# Reshaping a minibinder against a bacterial dehydratase

A phenylalanine sits on an open strand edge of our target, 3-hydroxyacyl-[acyl-carrier-protein] dehydratase from Bacillota. A 68-residue minibinder pairs a strand with that edge and rests helices on either side. All structures and binding effects here are computed rather than measured, and may be mistaken.

Target: MLDINAIKELLPHRFPFLLVDRVIEIESGKRAVAIKNITTNDYYSQQEYFNGEYVMPGALQVEAMAQVSAFVVMDLIEDKTQIPLFASIEKARFRKPALPGDQLRIEVILKRFKAKMGKFKATTYIGDEIASEAEITCMLVKMKQ

Starting binder: GIEEIEKKSKELYELIKDDFDFEDDGEEINLKLSEKAIEKAVKFLNENKEFRKKFPIPGMLIELAKND

Predicted starting complex, target first:
Amino acid sequence: MLDINAIKELLPHRFPFLLVDRVIEIESGKRAVAIKNITTNDYYSQQEYFNGEYVMPGALQVEAMAQVSAFVVMDLIEDKTQIPLFASIEKARFRKPALPGDQLRIEVILKRFKAKMGKFKATTYIGDEIASEAEITCMLVKMKQ
Amino acid sequence: GIEEIEKKSKELYELIKDDFDFEDDGEEINLKLSEKAIEKAVKFLNENKEFRKKFPIPGMLIELAKND
């Protein structure tokens, strides 16, 4: 559905923290599914801040969920100077390590969108198994260009 | 570079750490920014536009809170 060039037009993130490789499904105002491939060359694998491990940190999986949420609501944003800003995470659970060679399938479902706030249910999968899940809330805020 | 991103991340965390809730009970993680934290974060990001493009804000807040 969306390749990396289309993703870069919609998300402000760039290397090394653009964590969405491809968007494969979008149901505007309802749901989006994206892909992140885990590799040995991922930035966090060599950073002491992330322990220098090849396991994708759960914190970055939550970041990927937040990035995907933008595609769920992108057609609902009337003011193009507004971007989604993370406001909360609830019940974040990390069940299966994400290792090099794995592909994360990141599904984000809009649960409620009101007053510039979106609440989402986000789940990442490796094959048929849940790797992580969380409920996240993002708020549309106006950013200066 | 990377050092500037890490420095800015810590600056943002220190600016807002007293204005958000963080809980990690080993099974679940919960994090919630207050309105005050959101206002401070928006101002910080508007003043640091290159950092805004390169930093995973939810991920960094989780990591810094876990290690504080």

Each step is compared with the working design, the best so far. Swapped positions always belong to the binder.

## Step 1

What happens with N to H at position 30, L to F at 31 and L to P at 45? N30 and L31 hydrogen-bond to the target's backbone at K91 and I89, while L45 rests against target M143.

The variant is predicted to bind much worse, and no reliable pose emerges. Proline may break the binder's second helix, though the strand swaps could also be responsible.

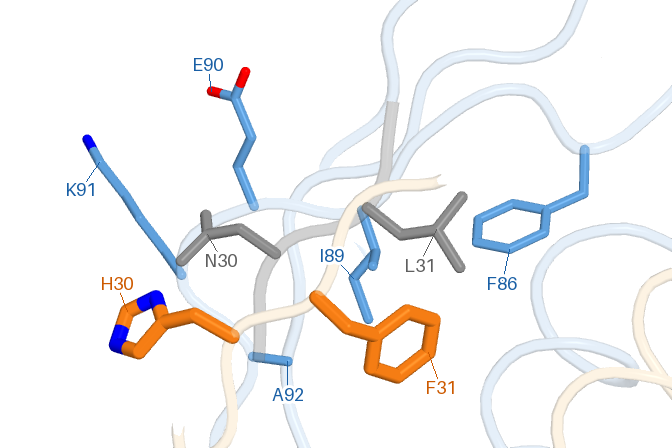
L to F at 31 and N to H at 30 near target F86, I89 and K91, with old side chains gray, new ones orange and target residues blue. Dashes in these pictures mark polar contacts in a single prediction; only those that persist from model to model count as bonds in the text.

## Step 2

How about K to R at position 49, P to Q at 58 and E to F at 63? In that order, the old residues meet the target at Q145, at E63 and F86, and at F50 and A59.

The set is predicted to be tolerated, without gain, and is left behind. R49 preserves the hydrogen bond to target Q145, Q58 retains only F86, and F63 lies against Y49 and F50. These exchanges may balance out.

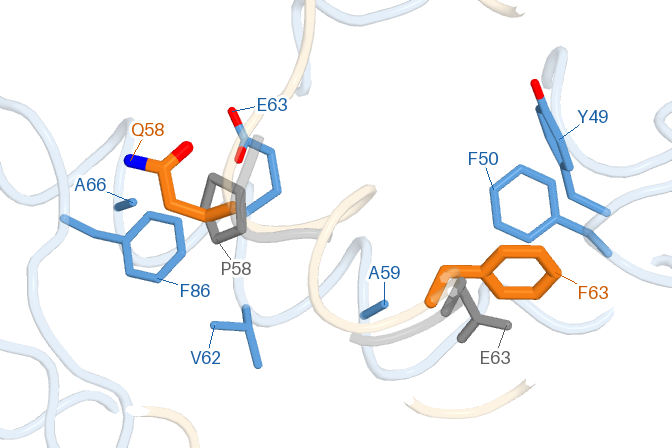
P to Q at 58 and E to F at 63, with target Y49, F50, E63 and F86.

## Step 3

What does E to Q at position 63 do alone? The glutamate touches target F50 and A59.

This swap is predicted to be advantageous and enters the working design. Q63 contacts target Y49 and F50 and hydrogen-bonds to the Y49 backbone, as binder N67 now does too. Binder G59 also bonds to target E63. An uncharged amide probably suits this aromatic patch because it can donate a hydrogen bond, which glutamate cannot.

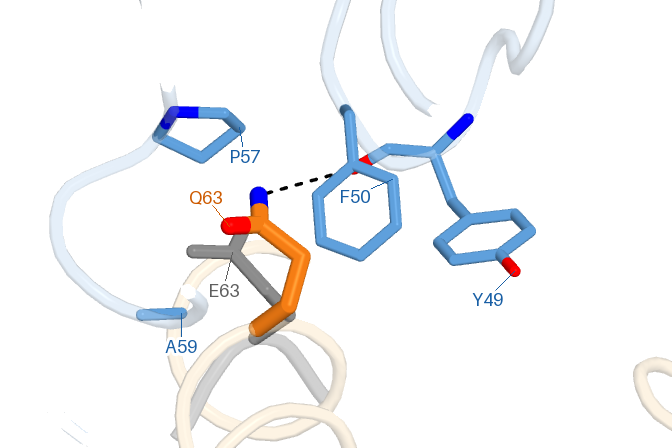
E to Q at 63, with target Y49, F50 and A59.

## Step 4

Where do I to L at position 29, F to L at 55 and N to D at 67 lead? I29 pairs with target A92 and touches F94, F55 grazes H13, and N67 bonds to Y49.

Predicted binding is about the same, so the working design stands. L29 keeps the pairing, but binder residues 63 and 67 lose their bonds to target Y49. New contacts with target I83 and P12 may compensate.

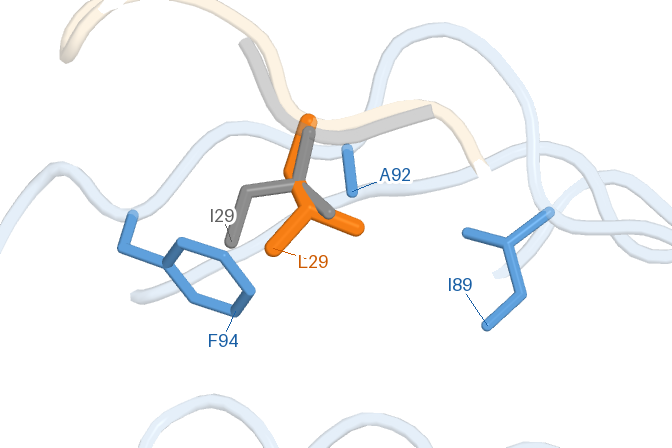
I to L at 29, with target I89, A92 and F94.

## Step 5

What follows from E to D at position 27 and E to Y at 28? E27 skims target A92 and R93, while E28 lies along K91 and forms a salt bridge with R93.

The pair is predicted to be tolerated but is not adopted. Y28 lies against target K91 and R93, and binder I29 gains a backbone bond to K91. An aromatic ring against these long, positive side chains plausibly substitutes for the salt bridge.

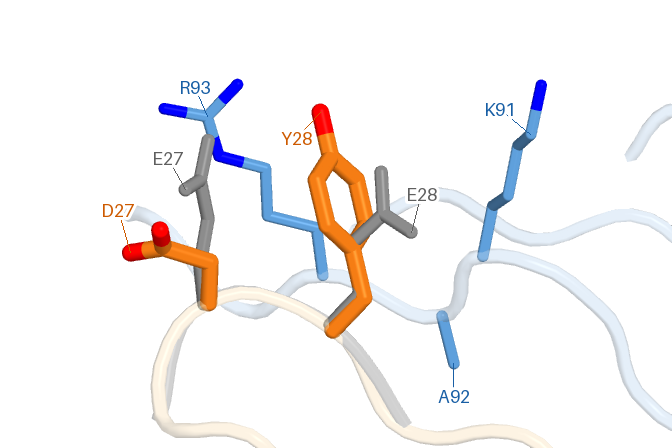
E to Y at 28 and E to D at 27, with target K91, A92 and R93.

## Step 6

Now what of E to P at position 6, L to P at 33 and Q to E at 63? E6 bonds to target Y43, L33 pairs with A87 and touches F86, and Q63 bonds to Y49.

We expect a much weaker binder. All of those hydrogen bonds disappear. Proline lacks the backbone NH used in strand pairing and helices, and restoring glutamate undoes step 3, so each swap may contribute.

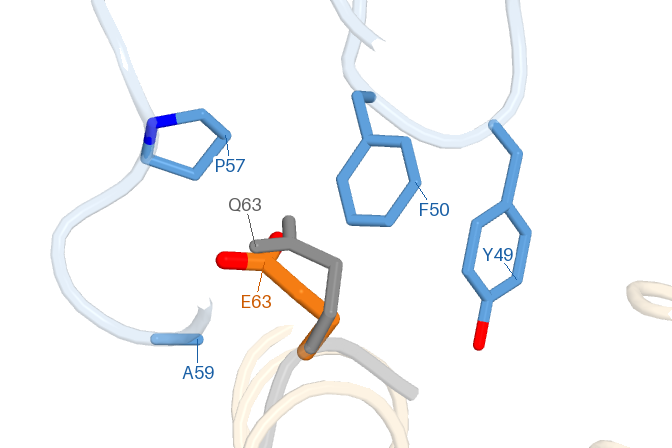
Q to E at 63, with target Y49, F50 and A59.

## Step 7

How do E to K at position 28 and V to E at 42 fare? E28 has its salt bridge to target R93, and V42 nestles against V141 and M143.

Together they are predicted to be damaging. K28 brings positive charge close to target R93, although binder E27 takes over the salt bridge. E42 loses target M143. Repulsion and a charge on a greasy surface are both plausible causes.

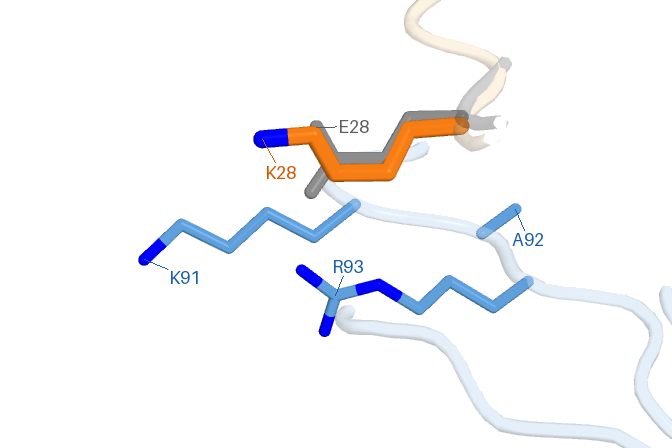
E to K at 28, with target K91 and R93.

## Step 8

And K to E at position 32 with N to H at 46? K32 touches target S88, and N46 hydrogen-bonds to the backbone of K144.

This design is predicted to bind worse. E32 still touches S88, but H46 trades the bond for contact with target M143, which binder V42 loses. The ring may fit less neatly than the amide, though the charge reversal could matter too.

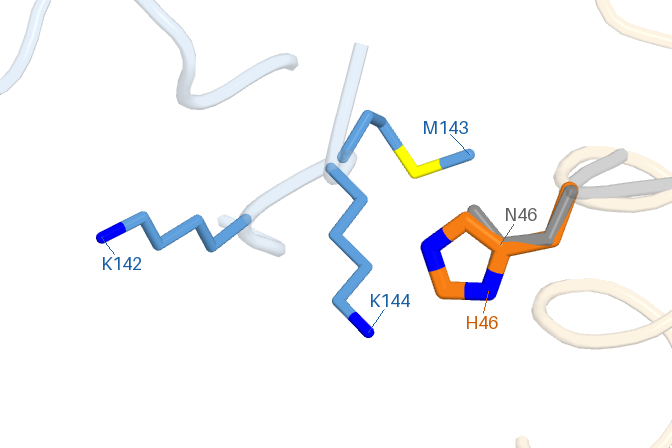
N to H at 46, with target K142, M143 and K144.

## Step 9

Suppose E to D at position 27 and E to Y at 28 return, joined by F to A at 55? The glutamates sit by target R93, and F55 only brushes H13.

The combination is predicted to bind better and becomes the working design. Y28 again lies against target K91 and R93, and binder R52 reaches I83. Since the pair alone made no difference, alanine appears to tip the balance. It hardly touches the target, so perhaps less bulk lets its loop settle.

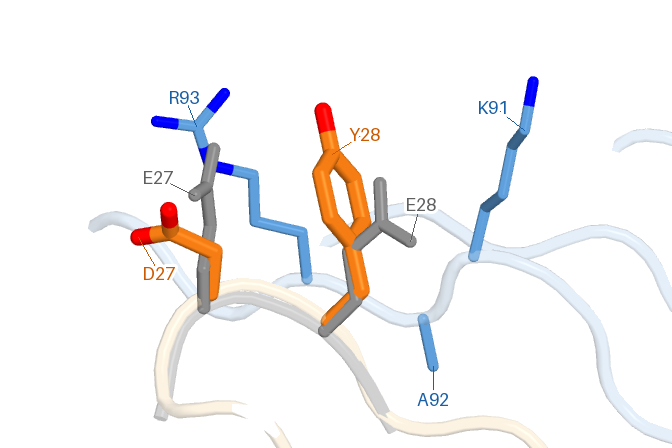
E to Y at 28 and E to D at 27, beside target K91, A92 and R93.

## Step 10

What about N to T at position 30? The asparagine bonds to the backbone of target K91.

Predicted binding barely moves, and N30 stays. Threonine, which suits strands, keeps the bond and adds contact with target E90, apparently to little effect.

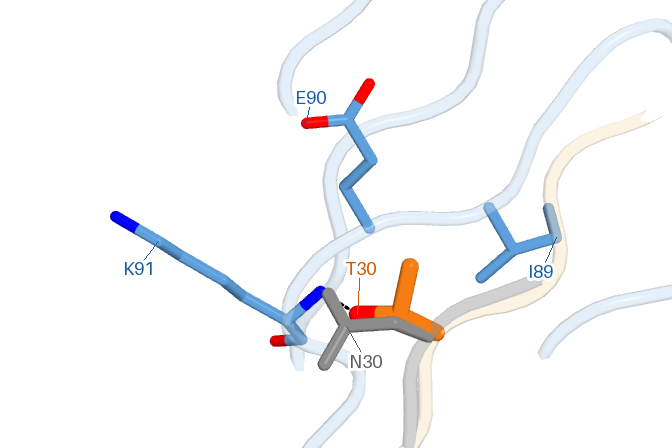
N to T at 30, with target I89, E90 and K91.

## Step 11

What if N to T at position 30 comes with G to D at 26 and K to P at 49? N30 bonds to target K91, G26 has no lasting contact, and K49 bonds to the backbone of Q145.

The result is expected to be a weaker binder. T30 behaves as before, D26 stays clear of the target, and P49 loses Q145. Threonine alone was harmless, so suspicion falls on the helix proline or the loss of a flexible loop glycine.

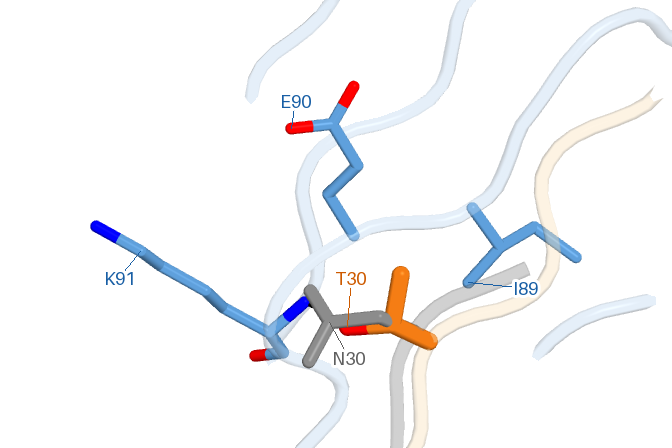
N to T at 30, beside target E90 and K91.

## Step 12

How does P to L at position 58 play out? The proline leans on target F86.

Leucine is predicted to be tolerated, but is not kept. It touches target V62, F86 and I89, and its backbone bonds to E63. Binder I62 loses I89, however, so contact may simply be redistributed.

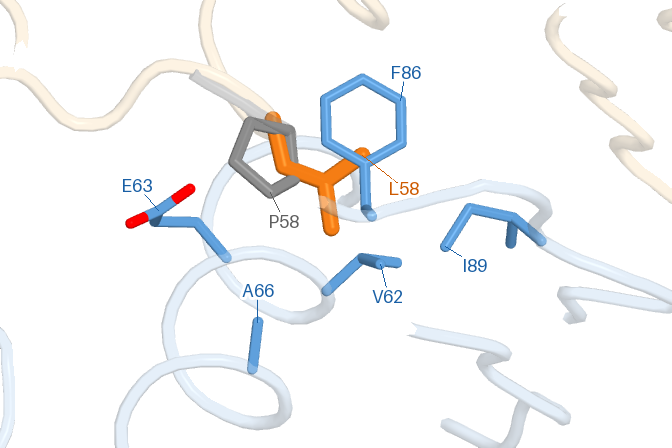
P to L at 58, with target V62, E63, F86 and I89.

## Step 13

What comes of A to L at position 55 and I to E at 57? A55 grazes target H13, and I57 grazes target E63.

Binding is predicted to be worse. L55 hardly contacts the target, while E57 touches L85 and bonds through its backbone to target E63. Placing an acid near both a leucine and another acid may be costly, as may renewed bulk at 55.

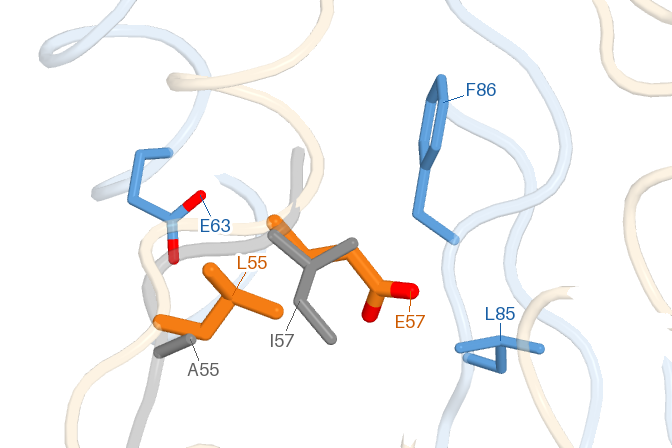
I to E at 57 and A to L at 55, with target E63, L85 and F86.

## Step 14

Next, what about L to M at position 31, L to Y at 33 and K to M at 54? Both leucines touch target F86 and pair with its strand, while K54 skims P12, H13 and F17.

The trio is predicted to be very damaging. Backbone pairing survives and M54 meets target R14, but binder M31 and L61 lose F86, and Y33 no longer nestles against A87. The larger tyrosine may disturb this hydrophobic cluster, though no swap is isolated.

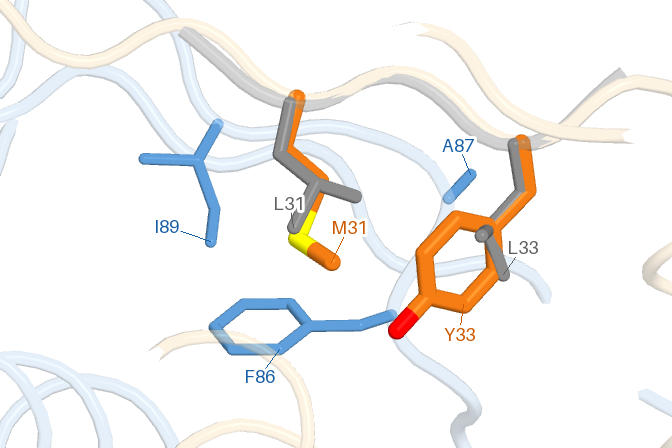
L to M at 31 and L to Y at 33, with target F86, A87 and I89.

## Step 15

What do P to Y at position 56 and L to W at 61 bring? P56 sits against target F17 and E63, and L61 against F86.

A far weaker binder is expected. Y56 moves to target L85 and F86, binder I57 takes its former place, and W61 has no lasting contact. The big rings probably force this segment to shift.

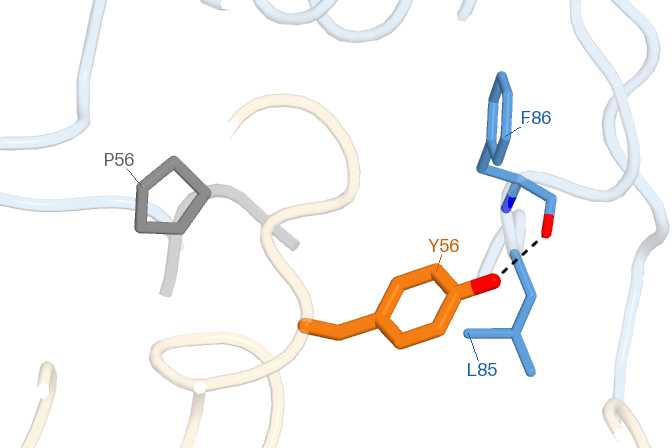
P to Y at 56, with the old binder laid onto the new pose, beside target L85 and F86.

## Step 16

And L to I at position 33 with P to H at 56? L33 touches target F86 and A87, and P56 touches F17 and E63.

This variant is predicted to bind much worse. Both new residues keep those partners, so their own contacts explain little. Elsewhere, binder G59 loses its bond to target E63, and binder E6 and R52 lose contacts. Proline's rigidity or leucine's exact shape may be needed.

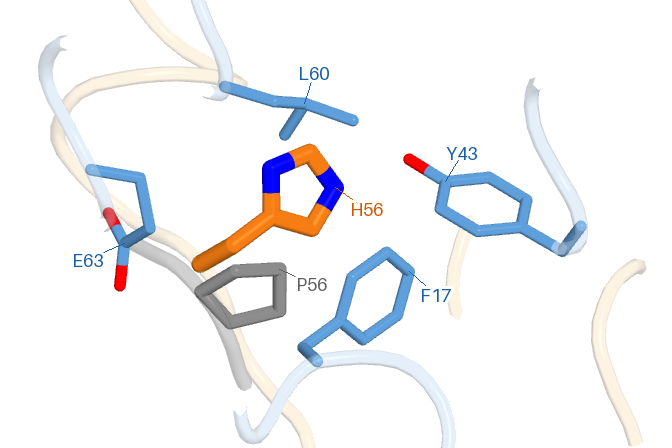
P to H at 56, with target F17, L60 and E63.

## Step 17

What happens with L to V at position 15 and D to N at 25? Neither old residue has lasting contact with the target.

The pair is predicted to be advantageous and joins the working design. The new residues also stay clear of the target. Binder D27 gains a salt bridge to target R93 and L31 reaches I89, while L33 and L61 lose F86. Any benefit is presumably indirect and cannot be assigned to either swap.

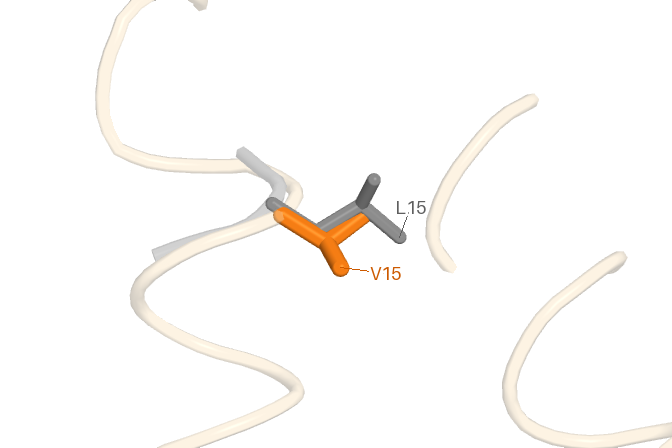
L to V at 15, with no target residue close enough to draw.

## The final design

The best design carries the swaps from steps 3, 9 and 17, and is predicted to bind far better than the starting one.

Final binder: GIEEIEKKSKELYEVIKDDFDFEDNGDYINLKLSEKAIEKAVKFLNENKEFRKKAPIPGMLIQLAKND

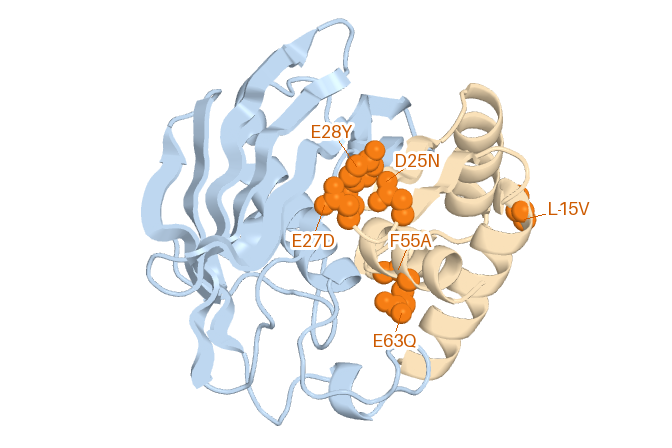
The whole final complex, with the target pale blue, the binder pale orange and side chains that differ from the start as orange spheres.

## What this target wants

The predictions favor a binder strand at positions 29 to 33 paired with the target's edge from A87 to A92, with leucines at 31 and 33. Beside target K91 and R93, they favor tyrosine or glutamate at binder 28, and the best design has an acid at 27.

On one flank, they favor hydrophobic binder residues at 38, 42 and 45 against target M139, V141 and M143, with N46 and a basic residue at 49 bonding to the target's tail. On the other, they favor a small residue at 55, proline at 56 and glutamine at 63, the last beside target Y49 and F50.

Judging mostly from combined swaps, the predictions disfavor new prolines within helices or the pairing strand, positive charge facing target R93, acids at binder 42, 57 or 63, and bulky aromatic rings at 33, 56 or 61.